Client: The target is shikimate kinase from Spirochaetota: MNCIILIGYRGVGKSTIAKAVAAKLECKQISLDTLLSEKIGNLQAFIKENGWEKFREEESELIEHLAYSNTVIDCGGGVVESEKNMNYLSALGTIFYLRASSQVIKERLITTNPRLSLSGTTVFNEIDEVLARRDPLYRKYADYVIDTTILSPDDSCEKIMSLYL

The starting binder is: SEEELAAILKEYVAKKKALIKEKEEALKDLQKQLKEAKKAEREAKKNGEDTEELKAKIKELLKQISLIQKKFQKKREAAPAEYLKKRQ

The predicted pose of the binder on its target:
């Protein structure tokens, strides 16, 4: 039972790469955030109403009961905050940290939401702070690091396919 | 118990990570040779030199890498039965 588990910050292209890998392997692709939203509704609304602690409880409950095989699973950027959850995910398969530099992430996020460039100092400082804190966690739990700063989505997909076995 | 299952899970994850580290160590020299051979092939092409020997070396290195990857894939254990049963 060997899943492909993608972790990393938003804006690195996890969903795009997950879909490409799953298509080439002719297997299922799931998003943990999508599964979670099917259970608890809109995630941002849930966090606003109930707080992050309750969100983490729901995320852990979902992860604790995952029973997939031969599946590409993309994870929310904050999943690495829990060692327990990362141990469950690591048991399901091979963990790939999809990384990009802070600058590249900011550029990719502006491309999808140009209004960020108008208000960017506070948002960009948050990105830098979160990445600085989480990068060591991503590296701690990852079996492999895929640098999407320099690799195209296609090249990233090919590298994952060469390593996951 | 929950504590016992967590310990089993941690042991399985540790074994998986050790196996991946062993695989990457076994591949390290071959991957270095592959990188060097690909660089040499590009330079020979630029200079108009014969590349057939370098192409054959690259093909052989890729074959050796693939065999090692398959060997380690076979060594990879399934998750412990008691862990899988609980998650169903």
């Amino acid at each position: 039972m060997n899943c492909i588990i993608l972790i990393g910050y938003r804006g690195v292209g996890k969903s795009t790469i997950a879909k490409a890998v799953a298509a080439k392997l002719e297997c299922k692709q799931i998003s943990l955030d999508t599964l979670l939203s099917e259970k608890i509704g809109n995630l941002q609304a849930f966090i606003k109403e109930n707080g992050w602690e309750k969100f983490r409880e729901e995320e852990s409950e979902l992860i604790e009961h995952l029973a997939y095989s031969n599946t590409v699973i993309d994870c929310g950027g904050g999943v690495v905050e829990s060692e327990k959850n990362m141990n469950y995910l690591s048991a399901l398969g091979t963990i790939f940290y999809l990384r990009a530099s802070s600058q590249v992430i900011k550029e990719r996020l502006i491309t999808t939401n140009p209004r960020l460039s108008l208000s960017g100092t506070t948002v960009f400082n948050e990105i830098d702070e979160v990445l600085a804190r989480r990068d060591p966690l991503y590296r701690k739990y990852a079996d492999y690091v895929i640098d999407t700063t320099i690799l195209s989505p296609d090249d990233s997909c090919e590298k994952i396919m060469s390593l996951y076995l | 118990s929950e504590e016992e299952l967590a310990a089993i899970l941690k042991e399985y994850v540790a074994k998986k990570k050790a196996l991946i580290k062993e695989k990457e160590e076994a591949l390290k020299d071959l991957q270095k040779q592959l990188k060097e051979a690909k660089k040499a092939e590009r330079e020979a092409k630029k200079n108009g030199e014969d590349t057939e020997e370098l192409k054959a070396k690259i093909k052989e290195l890729l074959k050796q890498i693939s065999l090692i990857q398959k060997k380690f894939q076979k060594k990879r254990e399934a998750a412990p039965a008691e862990y899988l049963k609980k998650r169903q």

Consultant: Every structure and outcome here is predicted, and none is measured.

Client: Suppose I20Y is introduced into the binder. What happens to binding?

Consultant: It probably weakens sharply. I20, on the binder's first helix, rests against target D143 and Y144. The tyrosine candidate has no reliable pose, perhaps because the ring is too bulky there.

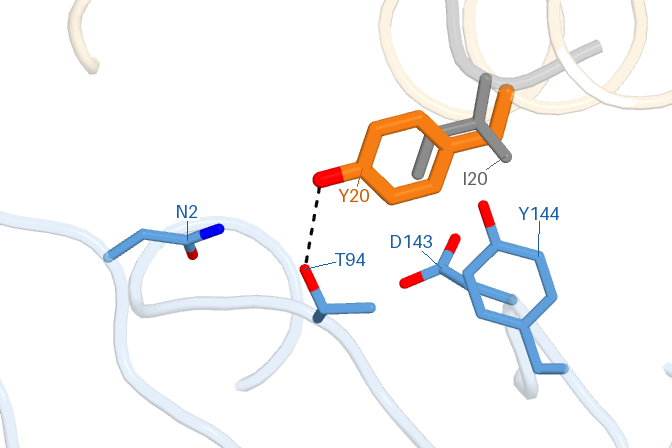
I20Y near target D143 and Y144, with the old side chain gray, the new one orange and target residues blue. Throughout, dashed lines are the polar contacts of just the one model drawn; the description keeps to bonds found in a majority of the models.

Client: How does K23G with R76M stack up against the running best?

Consultant: Behind it, in the predictions. Binder K23 hydrogen-bonds to target Y144 and the backbone of L163 and L165, while binder R76, on the second helix, bonds to target G93 and T94. Neither new residue can do that, and the candidate's placement is uncertain.

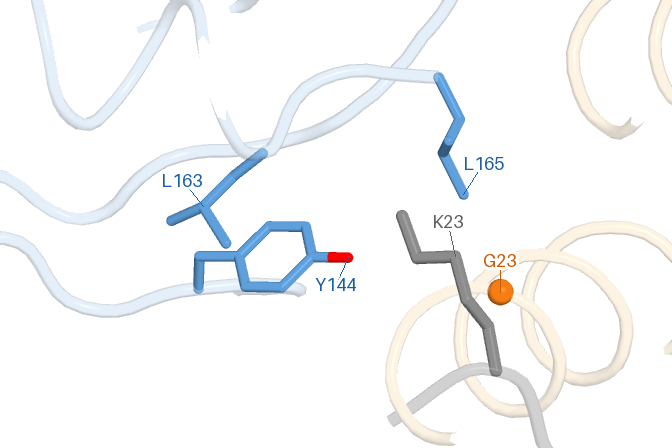
K23G beside target Y144, L163 and L165.

Client: Can you tell me whether K23Q alone damages the interface?

Consultant: Yes, predicted binding suffers badly, and no convincing pose emerges. Shorter, neutral glutamine may fail to bridge lysine's partners. The contacts don't explain why the preceding pair costs less.

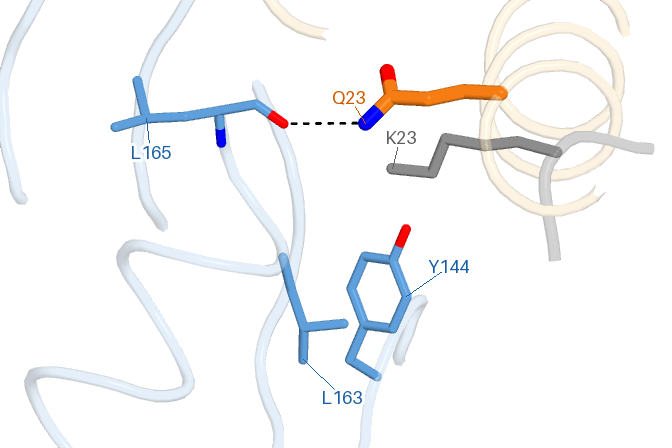
K23Q beside target Y144, L163 and L165.

Client: Is E2R with Q69V worse at binding than the running best?

Consultant: Yes, it is predicted to be far worse, with no dependable pose. E2R might relieve repulsion from target E64, but valine cannot keep binder Q69's hydrogen bond to the target's S162 backbone. Their effects can't be separated.

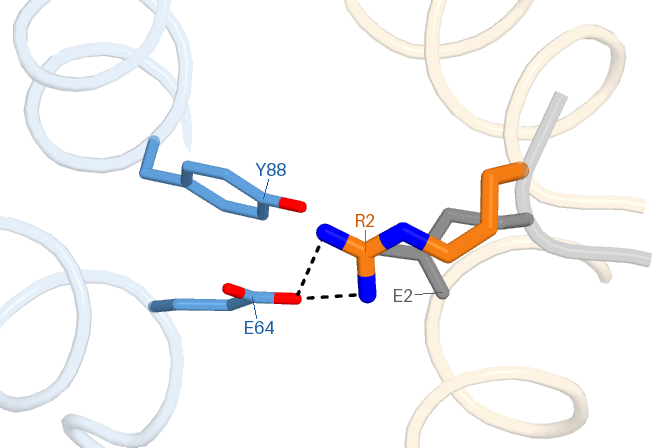
E2R near target E64 and Y88.

Client: Would K17H with R42K be expected to raise or lower binding?

Consultant: Raise it, most likely, and both mutations enter the running best. Binder K17's salt bridge to target D143 and bond to the Y141 backbone give way to a histidine hydrogen bond to D143. Binder position 42 has no lasting contact either way.

The pose also shifts. Binder L5 meets target Y88, and binder K23 and R76 reach the target's Y164 backbone, while binder V13, K23 and Q69 lose contacts with target N87, Y144 and S162, respectively. The gain may come from this reseating.

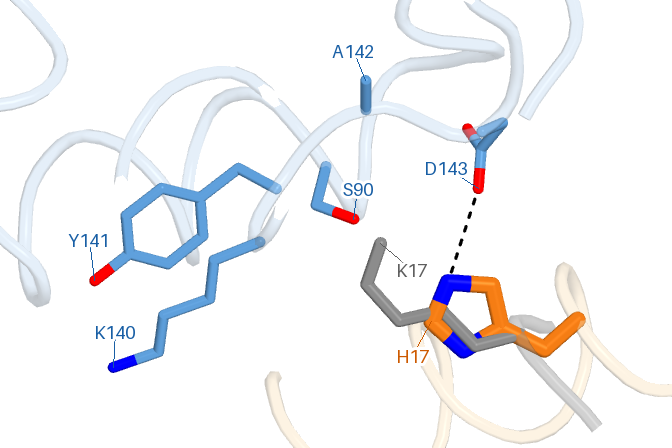
K17H near target Y141 and D143.

Client: How's binding affected by L5K with K16R?

Consultant: Very negatively, the predictions say, and the pose is unresolved. L5K puts a charge where leucine touches target Y88. K16R alters a lysine that hydrogen-bonds to target S90 and G93 and forms a salt bridge with D143. Either could be responsible.

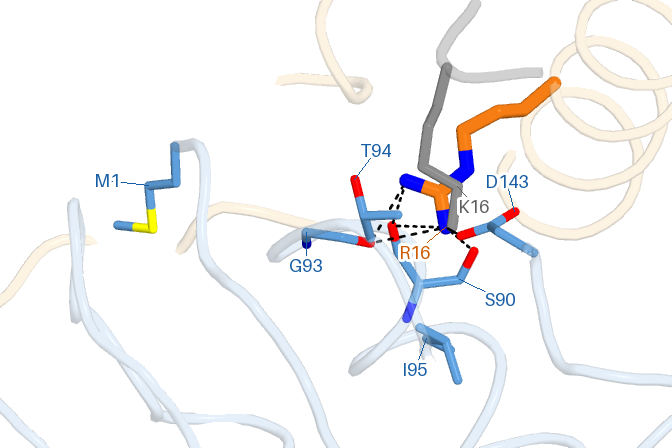
K16R among target S90, G93 and D143.

Client: Suppose K16R goes in alone. What happens?

Consultant: Binding probably still falls steeply, again without a trustworthy pose. Arginine keeps the charge, so the site formed by target S90, G93 and D143 seems to need lysine's compact tip.

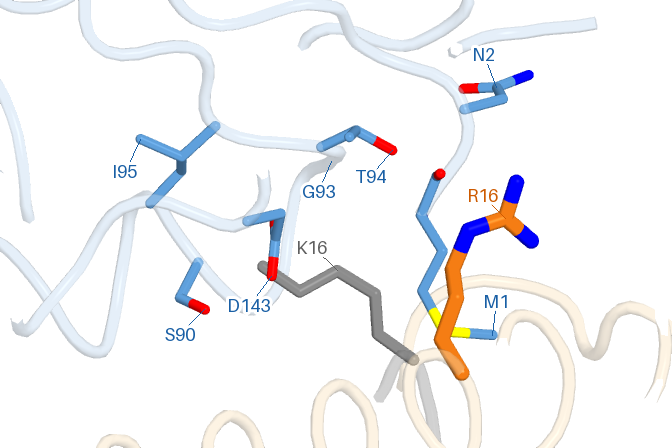
K16R laid onto the earlier pose, near target S90, G93 and D143.

Client: How does Y12V with K16T compare with the running best?

Consultant: Far behind on predicted binding, with no clear placement. Binder Y12 only grazes target M1 and A91. Threonine is probably too short for binder K16's polar network, though valine may contribute to the loss.

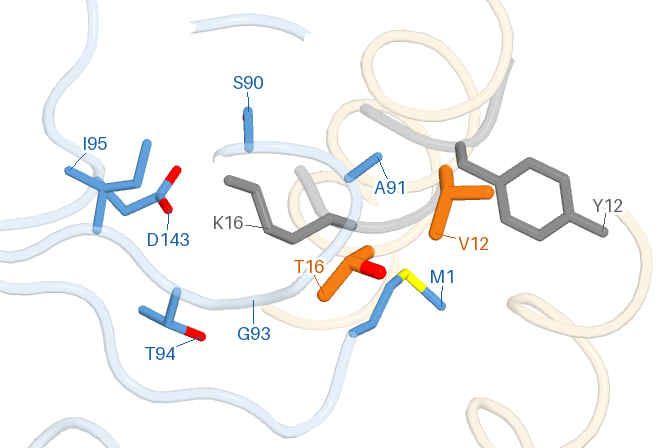
K16T and Y12V laid onto the earlier pose, near target S90, A91 and D143.

Client: Does R76I with R87L damage the interface?

Consultant: Yes, binding likely suffers greatly. Binder R76 and R87 donate hydrogen bonds to the target backbone at Y164 and L66, respectively. Hydrocarbon side chains cannot, which may be why no firm pose appears.

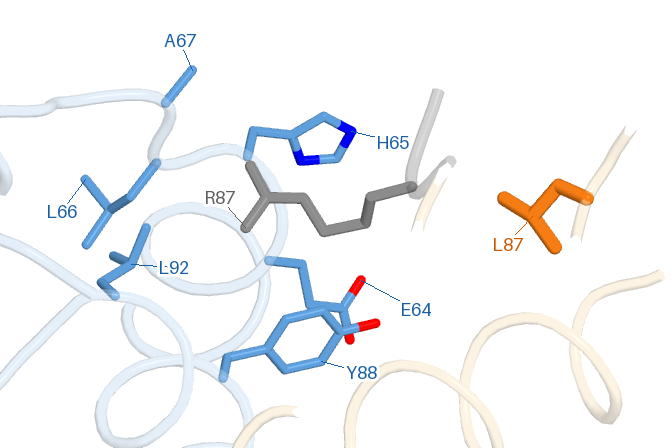
R87L laid onto the earlier pose, near target E64, L66 and Y88.

Client: Is the I20Q candidate worse than the running best?

Consultant: Yes, much worse in predicted binding, and its pose is doubtful. Binder I20 lies against target D143. With tyrosine also faring poorly, this spot seems to prefer a medium-sized nonpolar side chain.

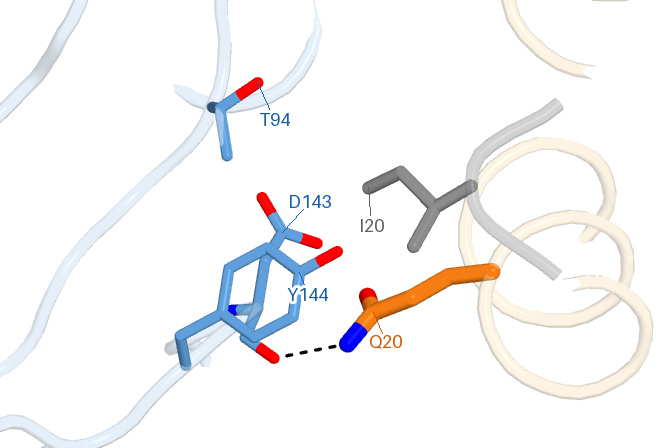
I20Q beside target T94, D143 and Y144.

Client: Would K15D be predicted to raise or lower binding?

Consultant: Most likely lower it, by a lot. Binder K15 just brushes target M1, aspartate makes no lasting contact, and binder R87 loses its bond to the target's L66 backbone. These small changes don't fully explain the drop.

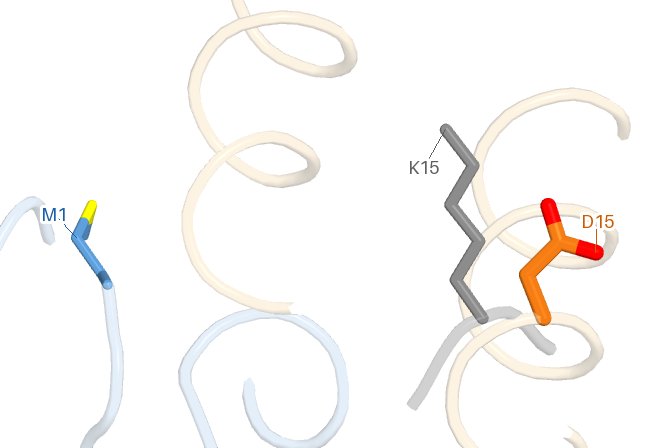
K15D near target M1.

Client: How's binding affected by K23Q with R76E?

Consultant: Very negatively, as computed, and the placement is uncertain. Binder K23 hydrogen-bonds to the target backbone at L163 and Y164, and binder R76 does so at Y164. Both positive charges go and a negative one arrives, which probably suits the backbone oxygens at the target's C-terminus poorly.

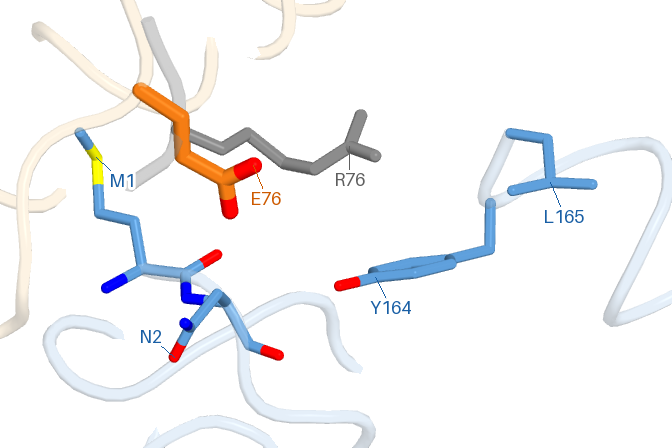
R76E laid onto the earlier pose, near target Y164 and L165.

Client: Suppose P80F is introduced. What happens?

Consultant: Predicted binding improves, so the mutation joins the running best. On the binder's second helix, proline only skims target M1 and N2, whereas phenylalanine presses against M1, plausibly burying more nonpolar surface. The pose shifts, restoring the binder's V13, K23 and Q69 contacts with target N87, Y144 and S162. Binder L5 leaves target Y88, and binder K23 gives up its bond to target Y164 and its packing against L165.

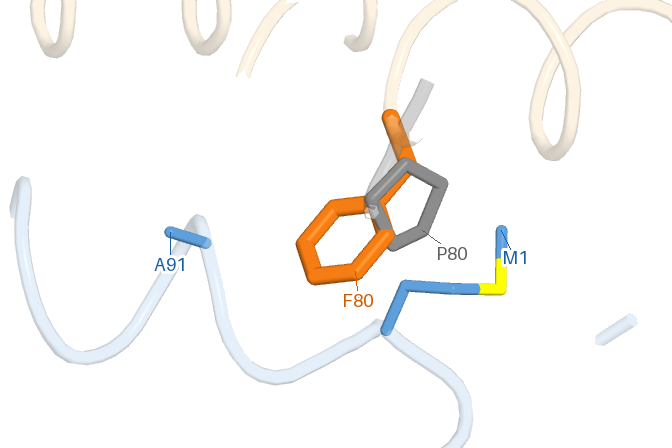
P80F near target M1 and A91, with the old binder laid onto the new pose.

Client: How does I20G with F80L stack up against the running best?

Consultant: Far behind it, by prediction. Glycine gives up isoleucine's packing against target D143 and Y144, and leucine doesn't hold target M1. Binder K23 and E24 also lose their hydrogen bonds to target Y144. New contacts with target S162 and L163 apparently don't compensate.

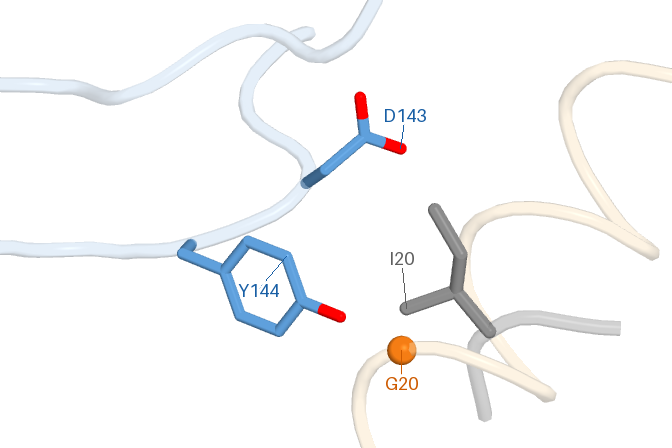
I20G beside target D143 and Y144.

Client: Can you tell me whether L9M with K10R damages the interface?

Consultant: Yes, modelled binding suffers severely. Binder position 9 still lies against target N87 and Y88, and position 10 still hardly reaches target E83 and N87. Elsewhere, binder V13, Q73 and E77 lose packing against target N87, L165 and M1, while binder Y83 gains target A91. The contacts offer no clear cause.

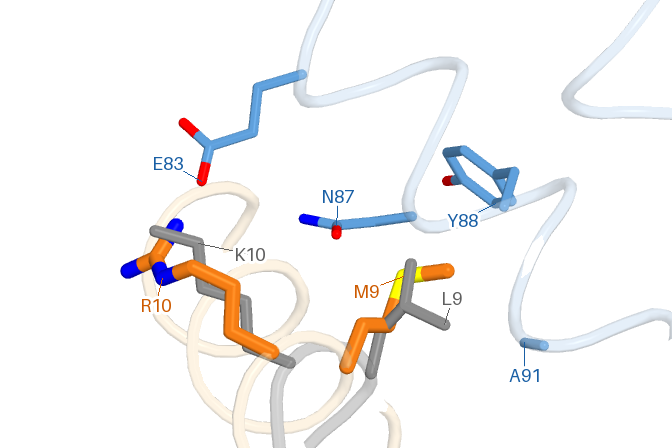
L9M and K10R near target E83, N87 and Y88.

Client: Is Y12H with E77D worse than the running best?

Consultant: No, it is predicted to bind better, and both mutations are kept. Histidine retains tyrosine's packing against target A91 and adds a hydrogen bond to its backbone. Aspartate trades glutamate's packing against target M1 for a backbone hydrogen bond. The shorter side chains may place their polar atoms better, though neither is tested alone. Binder L5 regains target Y88, while packing against target N87 and binder K23's bond to target Y144 are lost.

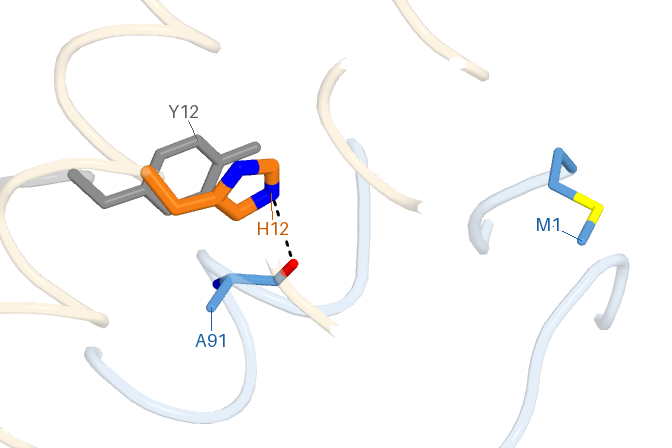
Y12H beside target M1 and A91.

Client: Which design is best overall?

Consultant: That candidate, carrying Y12H, K17H, R42K, E77D and P80F. It is predicted to bind far better than the start, with a confidently modelled interface: SEEELAAILKEHVAKKHALIKEKEEALKDLQKQLKEAKKAEKEAKKNGEDTEELKAKIKELLKQISLIQKKFQKKRDAAFAEYLKKRQ

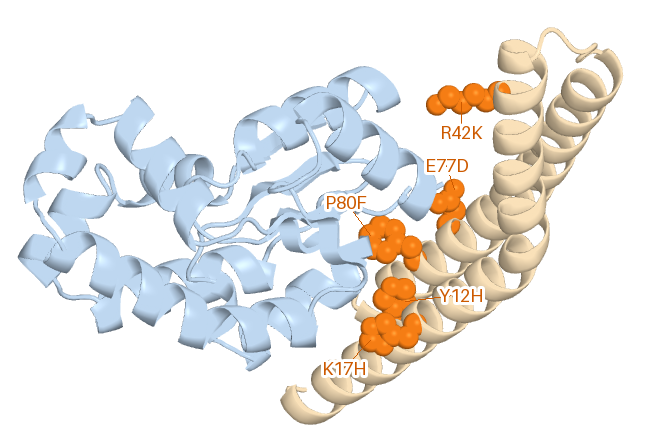
The final complex, with the target pale blue, the binder pale orange and side chains that differ from the start as orange spheres.

Client: What does this target want from a binder?

Consultant: On the binder's first helix, the predictions favor lysine at 16 for target S90, G93 and D143, isoleucine at 20 against target D143 and Y144, and lysine at 23 for the target's C-terminal backbone. Histidines at binder 12 and 17 offer hydrogen bonds to target A91 and D143, though each arrives with another mutation.

On the second helix, they favor phenylalanine at 80 against target M1, N2, S69 and L92, with binder R76, D77 and R87 bonding to exposed target backbone.

They disfavor replacing binder K16, even with arginine, shortening K23, making position 20 bulky or polar, and putting aspartate at 15. Candidates that strip the arginine from binder position 76 or 87 also fare poorly, though always in paired mutations.